User: The target is a TetR family transcriptional regulator from Mesorhizobium.

Target sequence: MNDTNASPDDLKRQRILERAAKVFLAYGIQRTTMDDIAKAAEMSRPALYLLFRNKVDIYQAIALSYFDGSVATARQVLAGDGPIGERLNLLLETSMFAMMEEFMRSPHGHEILDMKNQLAGEVLADWKESMVGLVADALDRAARDSGVDLRARGYSAETLASLFWDAIEGMKARLKNLDELRVATRSLVSVVARAVTPG

Starting binder: PSLVEQIIEELKKTESLGKSIVEQIIDLLKKIKGLSDFFLKMVLHVVRRAAETVEAGKPDPQALKDLKAILDILKREYKKEQAAAQ

Computed backbone of the complex, before any changes:
């Protein structure tokens, strides 16, 4: 993303967000207080208030930090030279399954996931747009590298990328078991990979 | 323990998937300095899953492919750091 000139304040802020996220997962957003977060971050409550107005500000900062990190990781994963299907599978592990597993292991993870649209909806929409773009670019490159004319096949990389994420959303709504979801998404990846490679 | 140390500990449990690949990943994790904490957490997630399936006696065939993809990423990042240092 940016130059990694991480000041001590940047590292401190990141640590606060990490500790706050753990508290939210353990207690839920509604029951968590600023005092709870300050204790978890090993700082005074006045010092925490210098950085954040309230716990909703902290939640929004956590969401933004996560989304920025996930986009940066997606760029790294999709930029590789390996088969497009393997890159897409790793993308889903690093952009979706890691988070879902962490949240499902915690008592209040479902509450955190359910409140995402309410508390961070614009950031989430921007994240999805970025992810569709990154997948579209990767699919287009895979097709060009393989000599495949997507228009001749009746679709664009952009359409495939949108379908990819839309299908995943549908699978998430239907499949609550992560192992079943993982199998289903691996099948989806196989279909999309074939759509952009010969044969 | 640091994220890198946690990843290395879990990777040792996956050596049966491909010892050479695991050793190369460990070597690069020790050499690269500019990996983000977010990326390292995602790597840890992937490696922990691989380790769990190996320890259960039901290795996931996708696990080796994921490790190979991670190795590819780490090789690219290391080359970038070497170029920047010159």
């Amino acid at each position: 993303m940016n130059d990694t000139n991480a000041s001590p304040d940047d590292l401190k802020r990141q640590r606060i967000l990490e500790r706050a996220a753990k508290v939210f997962l353990a207690y839920g957003i509604q029951r968590t207080t600023m005092d709870d977060i300050a204790k978890a971050a090993e700082m005074s409550r006045p010092a925490l208030y210098l950085l954040f107005r309230n716990k909703v500000d902290i939640y929004q900062a956590i969401a933004l930090s996560y989304f920025d990190g996930s986009v940066a990781t997606a760029r790294q994963v999709l930029a590789g030279d390996g088969p497009i299907g393997e890159r897409l599978n790793l993308l889903l592990e690093t952009s979706m399954f890691a988070m879902m597993e962490e949240f499902m292991r915690s008592p209040h993870g479902h509450e955190i996931l359910d409140m995402k649209n309410q508390l961070a909806g614009e950031v989430l929409a921007d994240w999805k747009e970025s992810m569709v773009g990154l997948v579209a670019d990767a699919l287009d490159r895979a097709a060009r590298d393989s000599g495949v004319d997507l228009r001749a096949r009746g679709y664009s990389a952009e359409t495939l990328a949108s379908l990819f994420w839309d299908a995943i959303e549908g699978m998430k709504a239907r499949l609550k078991n992560l192992d079943e979801l993982r199998v289903a998404t691996r099948s989806l990846v196989s279909v999309v990979a074939r759509a952009v490679t010969p044969g | 323990p640091s994220l890198v140390e946690q990843i290395i500990e879990e990777l040792k449990k996956t050596e049966s998937l491909g010892k050479s690949i695991v050793e190369q990943i460990i070597d690069l994790l020790k050499k690269i300095k500019g990996l983000s904490d977010f990326f390292l957490k995602m790597v840890l997630h992937v490696v922990r899953r691989a380790a769990e399936t190996v320890e259960a006696g039901k290795p996931d065939p996708q696990a080796l492919k994921d490790l190979k993809a991670i190795l590819d990423i780490l090789k690219r990042e290391y080359k970038k750091e070497q170029a920047a240092a010159q």

Expert: Every structure and outcome here comes from computational prediction, with nothing measured in an experiment.

User: Is the D37K variant expected to keep, gain or lose binding?

Expert: It is likely to gain binding, and becomes the incumbent. On the binder's third helix, D37 puts a negative charge near target E18, whereas lysine forms a salt bridge with it. That pairing may help, though one comparison cannot establish that the bridge causes the gain.

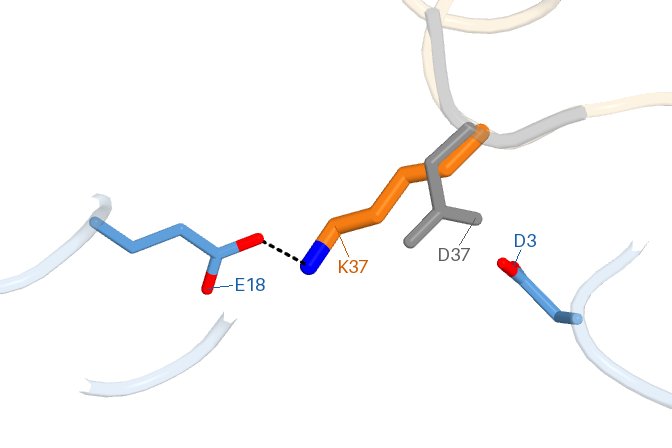
D37K near target D3 and E18, with the old side chain gray, the new one orange and target residues blue. The close-ups each come from a single predicted structure, whose polar contacts are dashed; the text counts only contacts that most of the models share.

User: Predict which way F39V shifts affinity.

Expert: Sharply downward in the prediction, so F39 stays. Its ring, also on the third helix, rests against target Q76. With valine, no reliable bound arrangement emerges. A short, branched side chain may cover too little surface and suit the helix poorly.

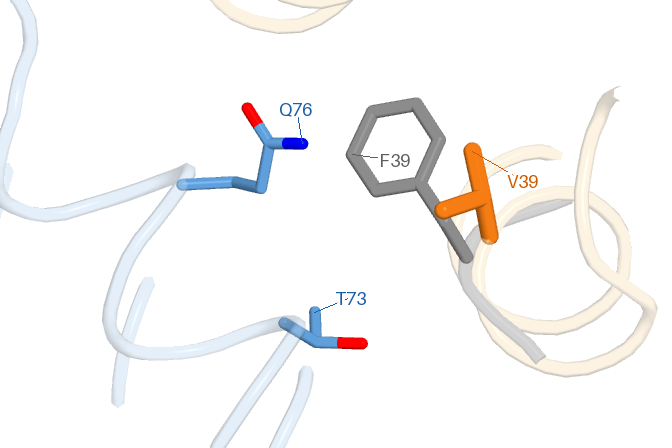
F39V beside target T73 and Q76.

User: Say whether Q62R raises binding.

Expert: It doesn't; predicted binding falls steeply. Q62, on the binder's fourth helix, hydrogen-bonds to target E86 and N89. Arginine trades those bonds for a salt bridge with E86, but brings positive charge close to target R186. A neutral amide probably suits these mixed charges better.

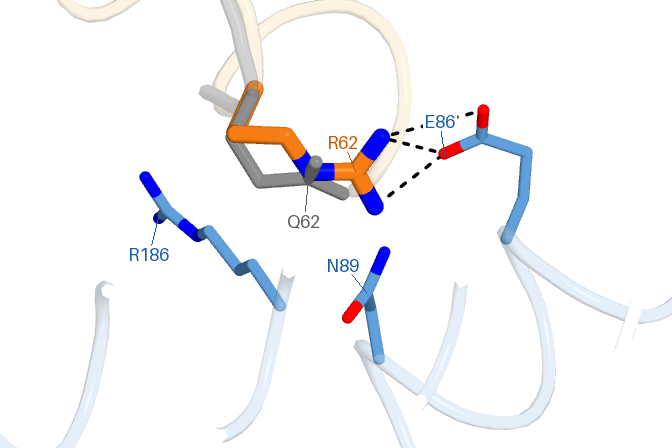
Q62R among target E86, N89 and R186.

User: Should H45M be considered a gain-of-binding variant?

Expert: No, it is predicted to lose binding. From the third helix, H45 hydrogen-bonds to target E93 and lies against A98 and E101. Methionine retains only the A98 contact. Other contacts shift, including a new salt bridge from binder R49 to target D179, but apparently cannot replace a polar ring between acidic neighbors.

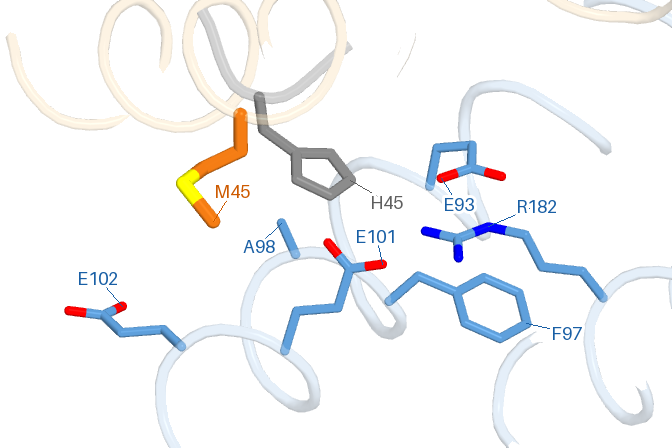
H45M with surrounding target residues, including E93, A98 and E101.

User: What is expected of A69L: binding kept, gained or lost?

Expert: Likely gained, and this variant becomes the incumbent, carrying D37K along. Alanine on the fourth helix only grazes target L90, while leucine nestles against E86, R87 and L90. It plausibly fills spare room with nonpolar surface. Binder R49 also ceases to sit near the like charge of target R186.

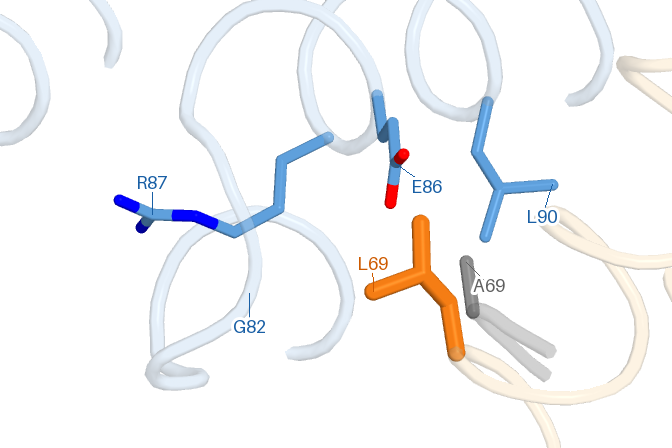
A69L against target G82, E86, R87 and L90.

User: In which direction does F39Q move affinity?

Expert: Downward; affinity likely drops. Glutamine replaces the ring's packing against target Q76 with a hydrogen bond to it. That bond seems worth less than nonpolar coverage, perhaps because both amides can already bond with water.

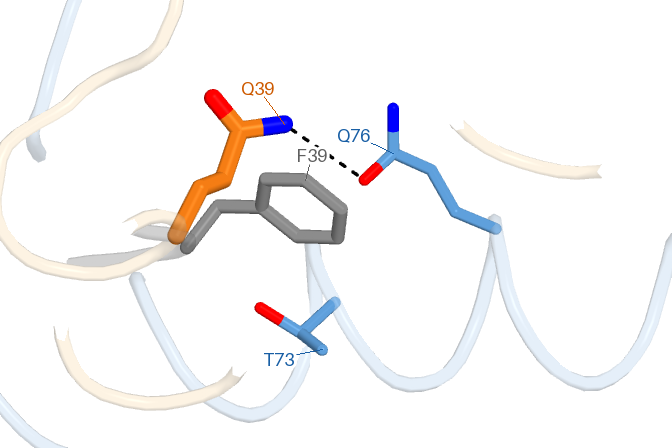
F39Q next to target T73 and Q76.

User: Does K33H raise binding?

Expert: It doesn't; predicted binding is flat, and the incumbent stands. Neither lysine nor histidine at this binder loop position makes lasting contact with the target, which probably explains the indifference.

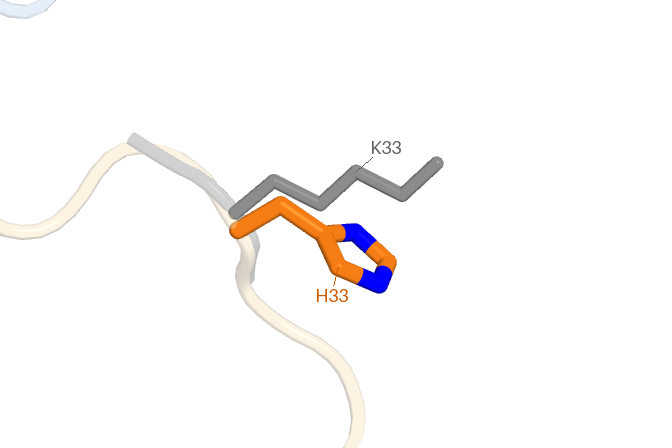
K33H, with no target residue near enough to draw.

User: Does K41R count as a gain-of-binding variant?

Expert: No, it is computed to be neutral, so K41 stays. On the third helix, lysine just brushes target E18, whereas arginine forms a salt bridge with target E102. Binder M42 also picks up target T73. These added contacts bring no evident benefit.

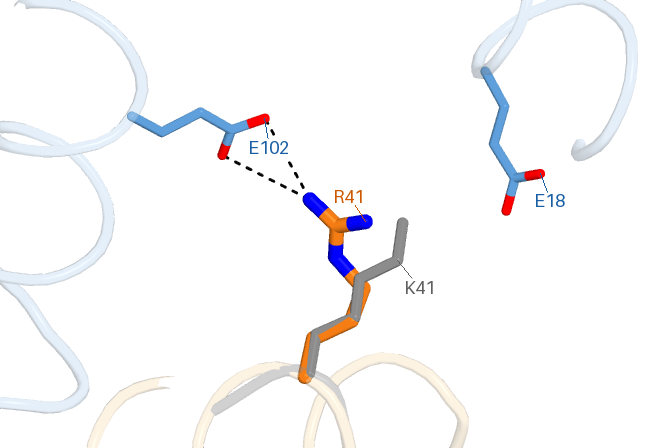
K41R with target E18 and E102.

User: Is L69K expected to keep, gain or lose binding?

Expert: It is likely to lose a great deal. Lysine still lies along target R87 and L90 and hydrogen-bonds to the backbone of D81, but gives up leucine's contact with E86. Placing a charge beside L90 and the positive R87 is probably costly where leucine fits well.

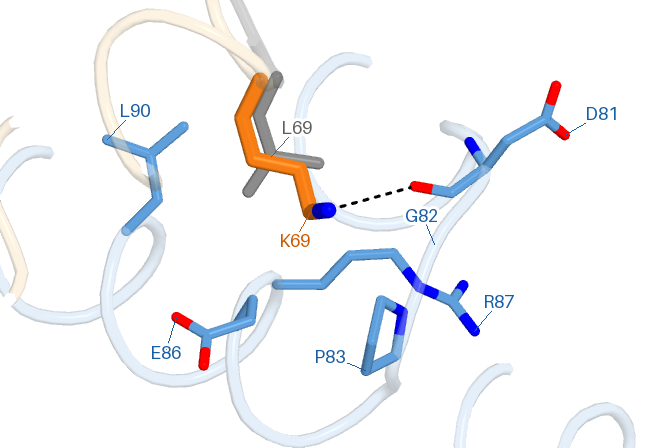
L69K near target D81, E86, R87 and L90.

User: Predict how Q6E shifts affinity.

Expert: In neither direction; affinity is likely unchanged, and Q6 stays. This position on the binder's first helix has no persistent target contact with either side chain, so the added charge presumably has little to act on.

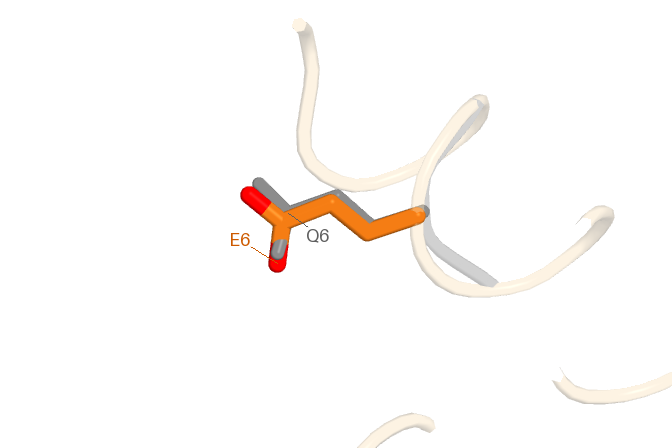
Q6E, with no target residue within drawing range.

User: Say whether D66F raises binding.

Expert: It does in the prediction, and joins D37K and A69L in the incumbent. Aspartate on the fourth helix touches target L90, while phenylalanine spreads across N89, L90 and E93. A broad nonpolar ring probably suits this patch better than a small acid. Elsewhere, binder M42 gains target T73, while binder Q62 loses packing against target N89. Binder R49 loses its bridge to target E101 and nears R186 again.

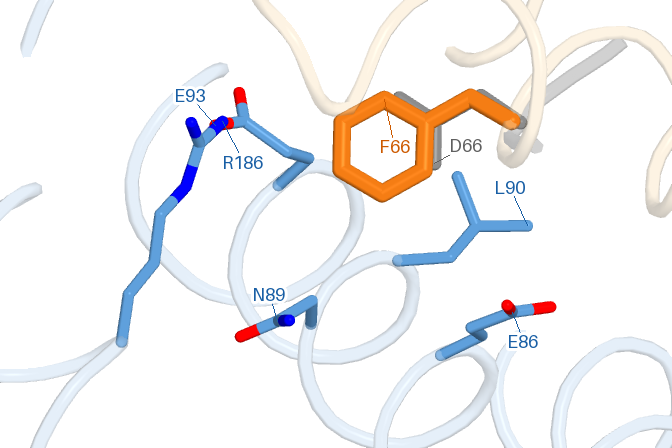
D66F over target N89, L90 and E93.

User: Should M42F be considered a gain-of-binding variant?

Expert: No, modelled binding weakens. From the third helix, M42 fits against target T73, T94 and A98. Phenylalanine adds V77, L90 and E93 but leaves A98, and binder V46 loses contact with target L90. The rigid ring may crowd a space that flexible methionine fits.

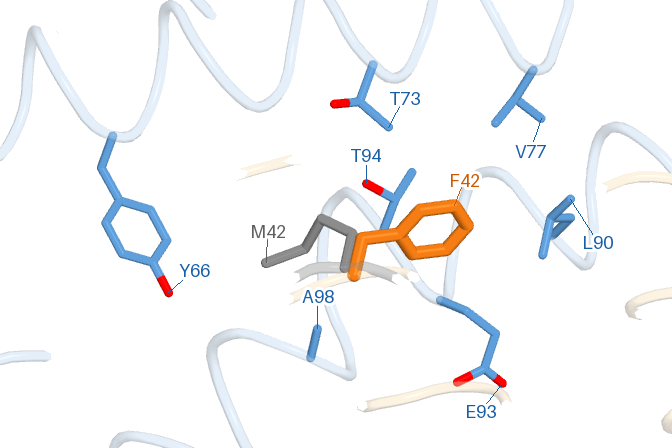
M42F amid target T73, V77, L90, E93, T94 and A98.

User: Is F66T likely to keep, gain or lose binding?

Expert: Likely to lose it. Threonine hardly reaches target L90 and abandons N89 and E93. Binder R49 gains salt bridges to target E93 and E101, but binder M42 loses target T73 and binder Q62 its hydrogen bond to target N89. This suggests that F66 helps through its size, beyond simply removing an acid.

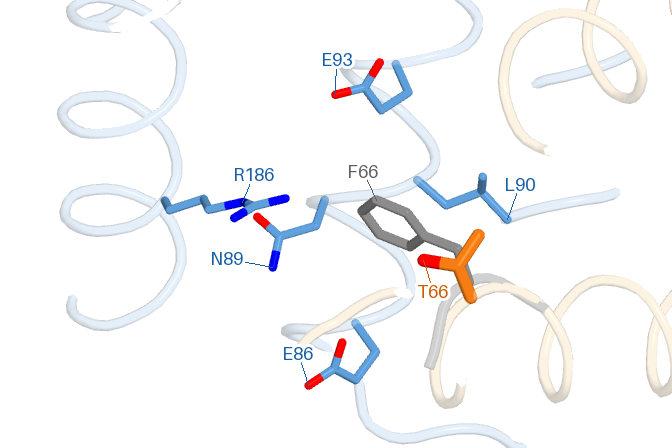
F66T facing target N89, L90 and E93.

User: Which way does K65H shift affinity?

Expert: Neither way; predicted affinity holds, and K65 is retained. Both side chains lie against target E86 from the fourth helix. Histidine adds a hydrogen bond to it, apparently an even trade for lysine's charge.

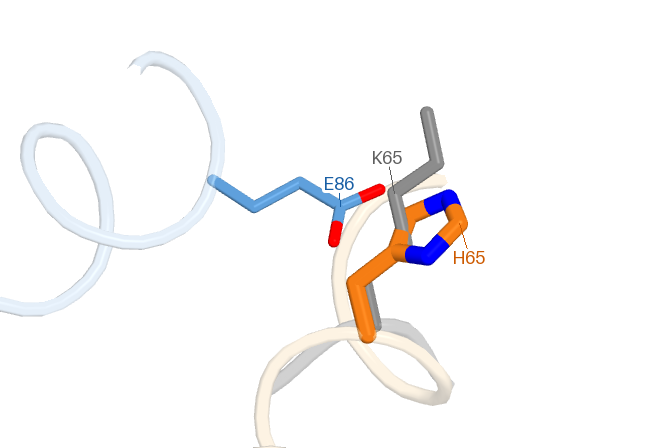
K65H alongside target E86.

User: Does M42W raise binding?

Expert: It doesn't; it lowers predicted binding drastically, and the binder settles in a different pose. Tryptophan hydrogen-bonds to target Q76 and touches V77, L90 and T94, losing methionine's contacts with T73 and A98. As with phenylalanine, the ring seems too bulky, here enough to displace the binder.

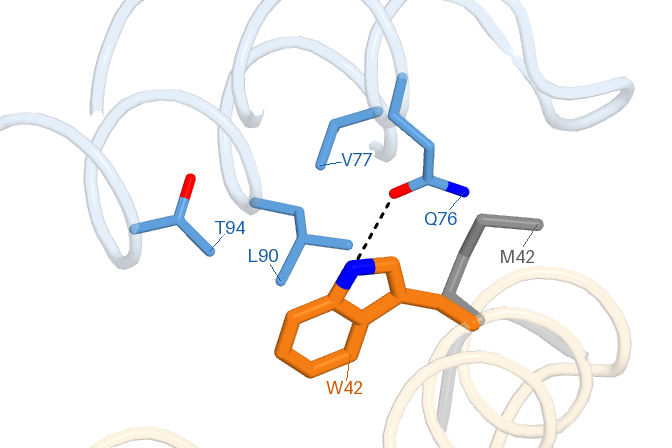
M42W with target Q76, V77, L90 and T94, the old binder overlaid on the new pose.

User: Is F39L a gain-of-binding variant?

Expert: No, it is predicted to be neutral, and F39 remains. Leucine only skims target T73 and Q76, yet does as well as the ring, unlike valine or glutamine. A sizeable nonpolar side chain seems sufficient, perhaps partly by supporting the binder's own structure.

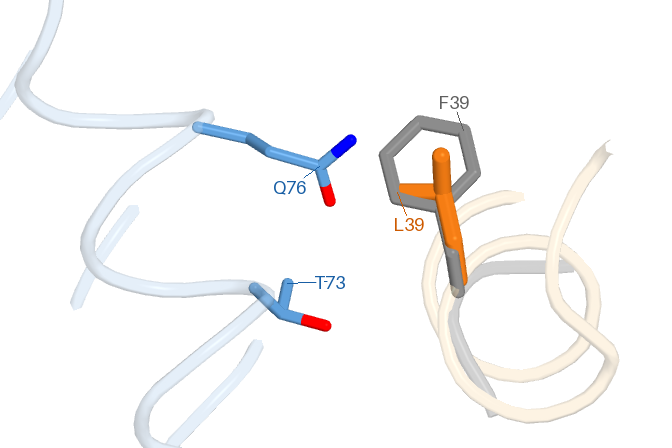
F39L close to target T73 and Q76.

User: Is K37E expected to keep, gain or lose binding?

Expert: Likely to keep it, so the incumbent stands. Glutamate replaces the salt bridge to target E18 with a like-charge approach, at no clear cost. The bridge is therefore a doubtful explanation for the D37K gain. Both longer residues suit helices better than aspartate, but the contacts leave the cause unsettled.

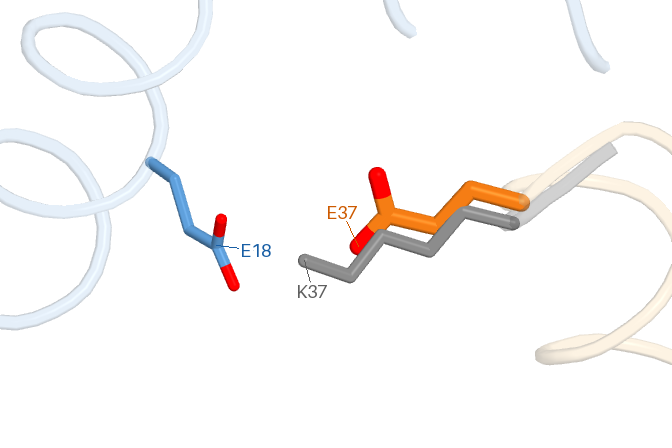
K37E opposite target E18.

User: Which design is best overall, and what does this target want?

Expert: The best carries D37K, D66F and A69L. It is predicted to bind far better than the start, with a confidently modelled interface.

Final binder: PSLVEQIIEELKKTESLGKSIVEQIIDLLKKIKGLSKFFLKMVLHVVRRAAETVEAGKPDPQALKFLKLILDILKREYKKEQAAAQ

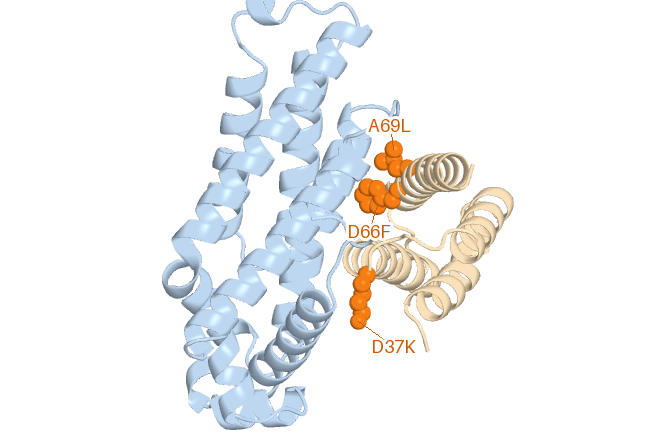
The final complex, with the target pale blue, the binder pale orange and side chains changed from the start as orange spheres.

The predictions favor well-fitted nonpolar packing from the binder's third and fourth helices. Around target L90, they favor phenylalanine at binder position 66 and leucine at 69. Binder position 42 prefers flexible methionine against target T73, T94 and A98, and position 39 takes phenylalanine or leucine near target Q76. Binder F38 against target Y66 and binder I73 against target V77 also contribute contacts, though neither is varied.

Among polar residues, the predictions favor binder H45 bonding to target E93 and neutral binder Q62 bonding to target N89. Binder position 37 accepts lysine or glutamate, and 65 lysine or histidine.

They argue against aromatic bulk at binder position 42, positive charge at 62 or 69, methionine at 45, and small or polar replacements at 39 and 66. An extra salt bridge or hydrogen bond is no reason to give up a side chain that already fits.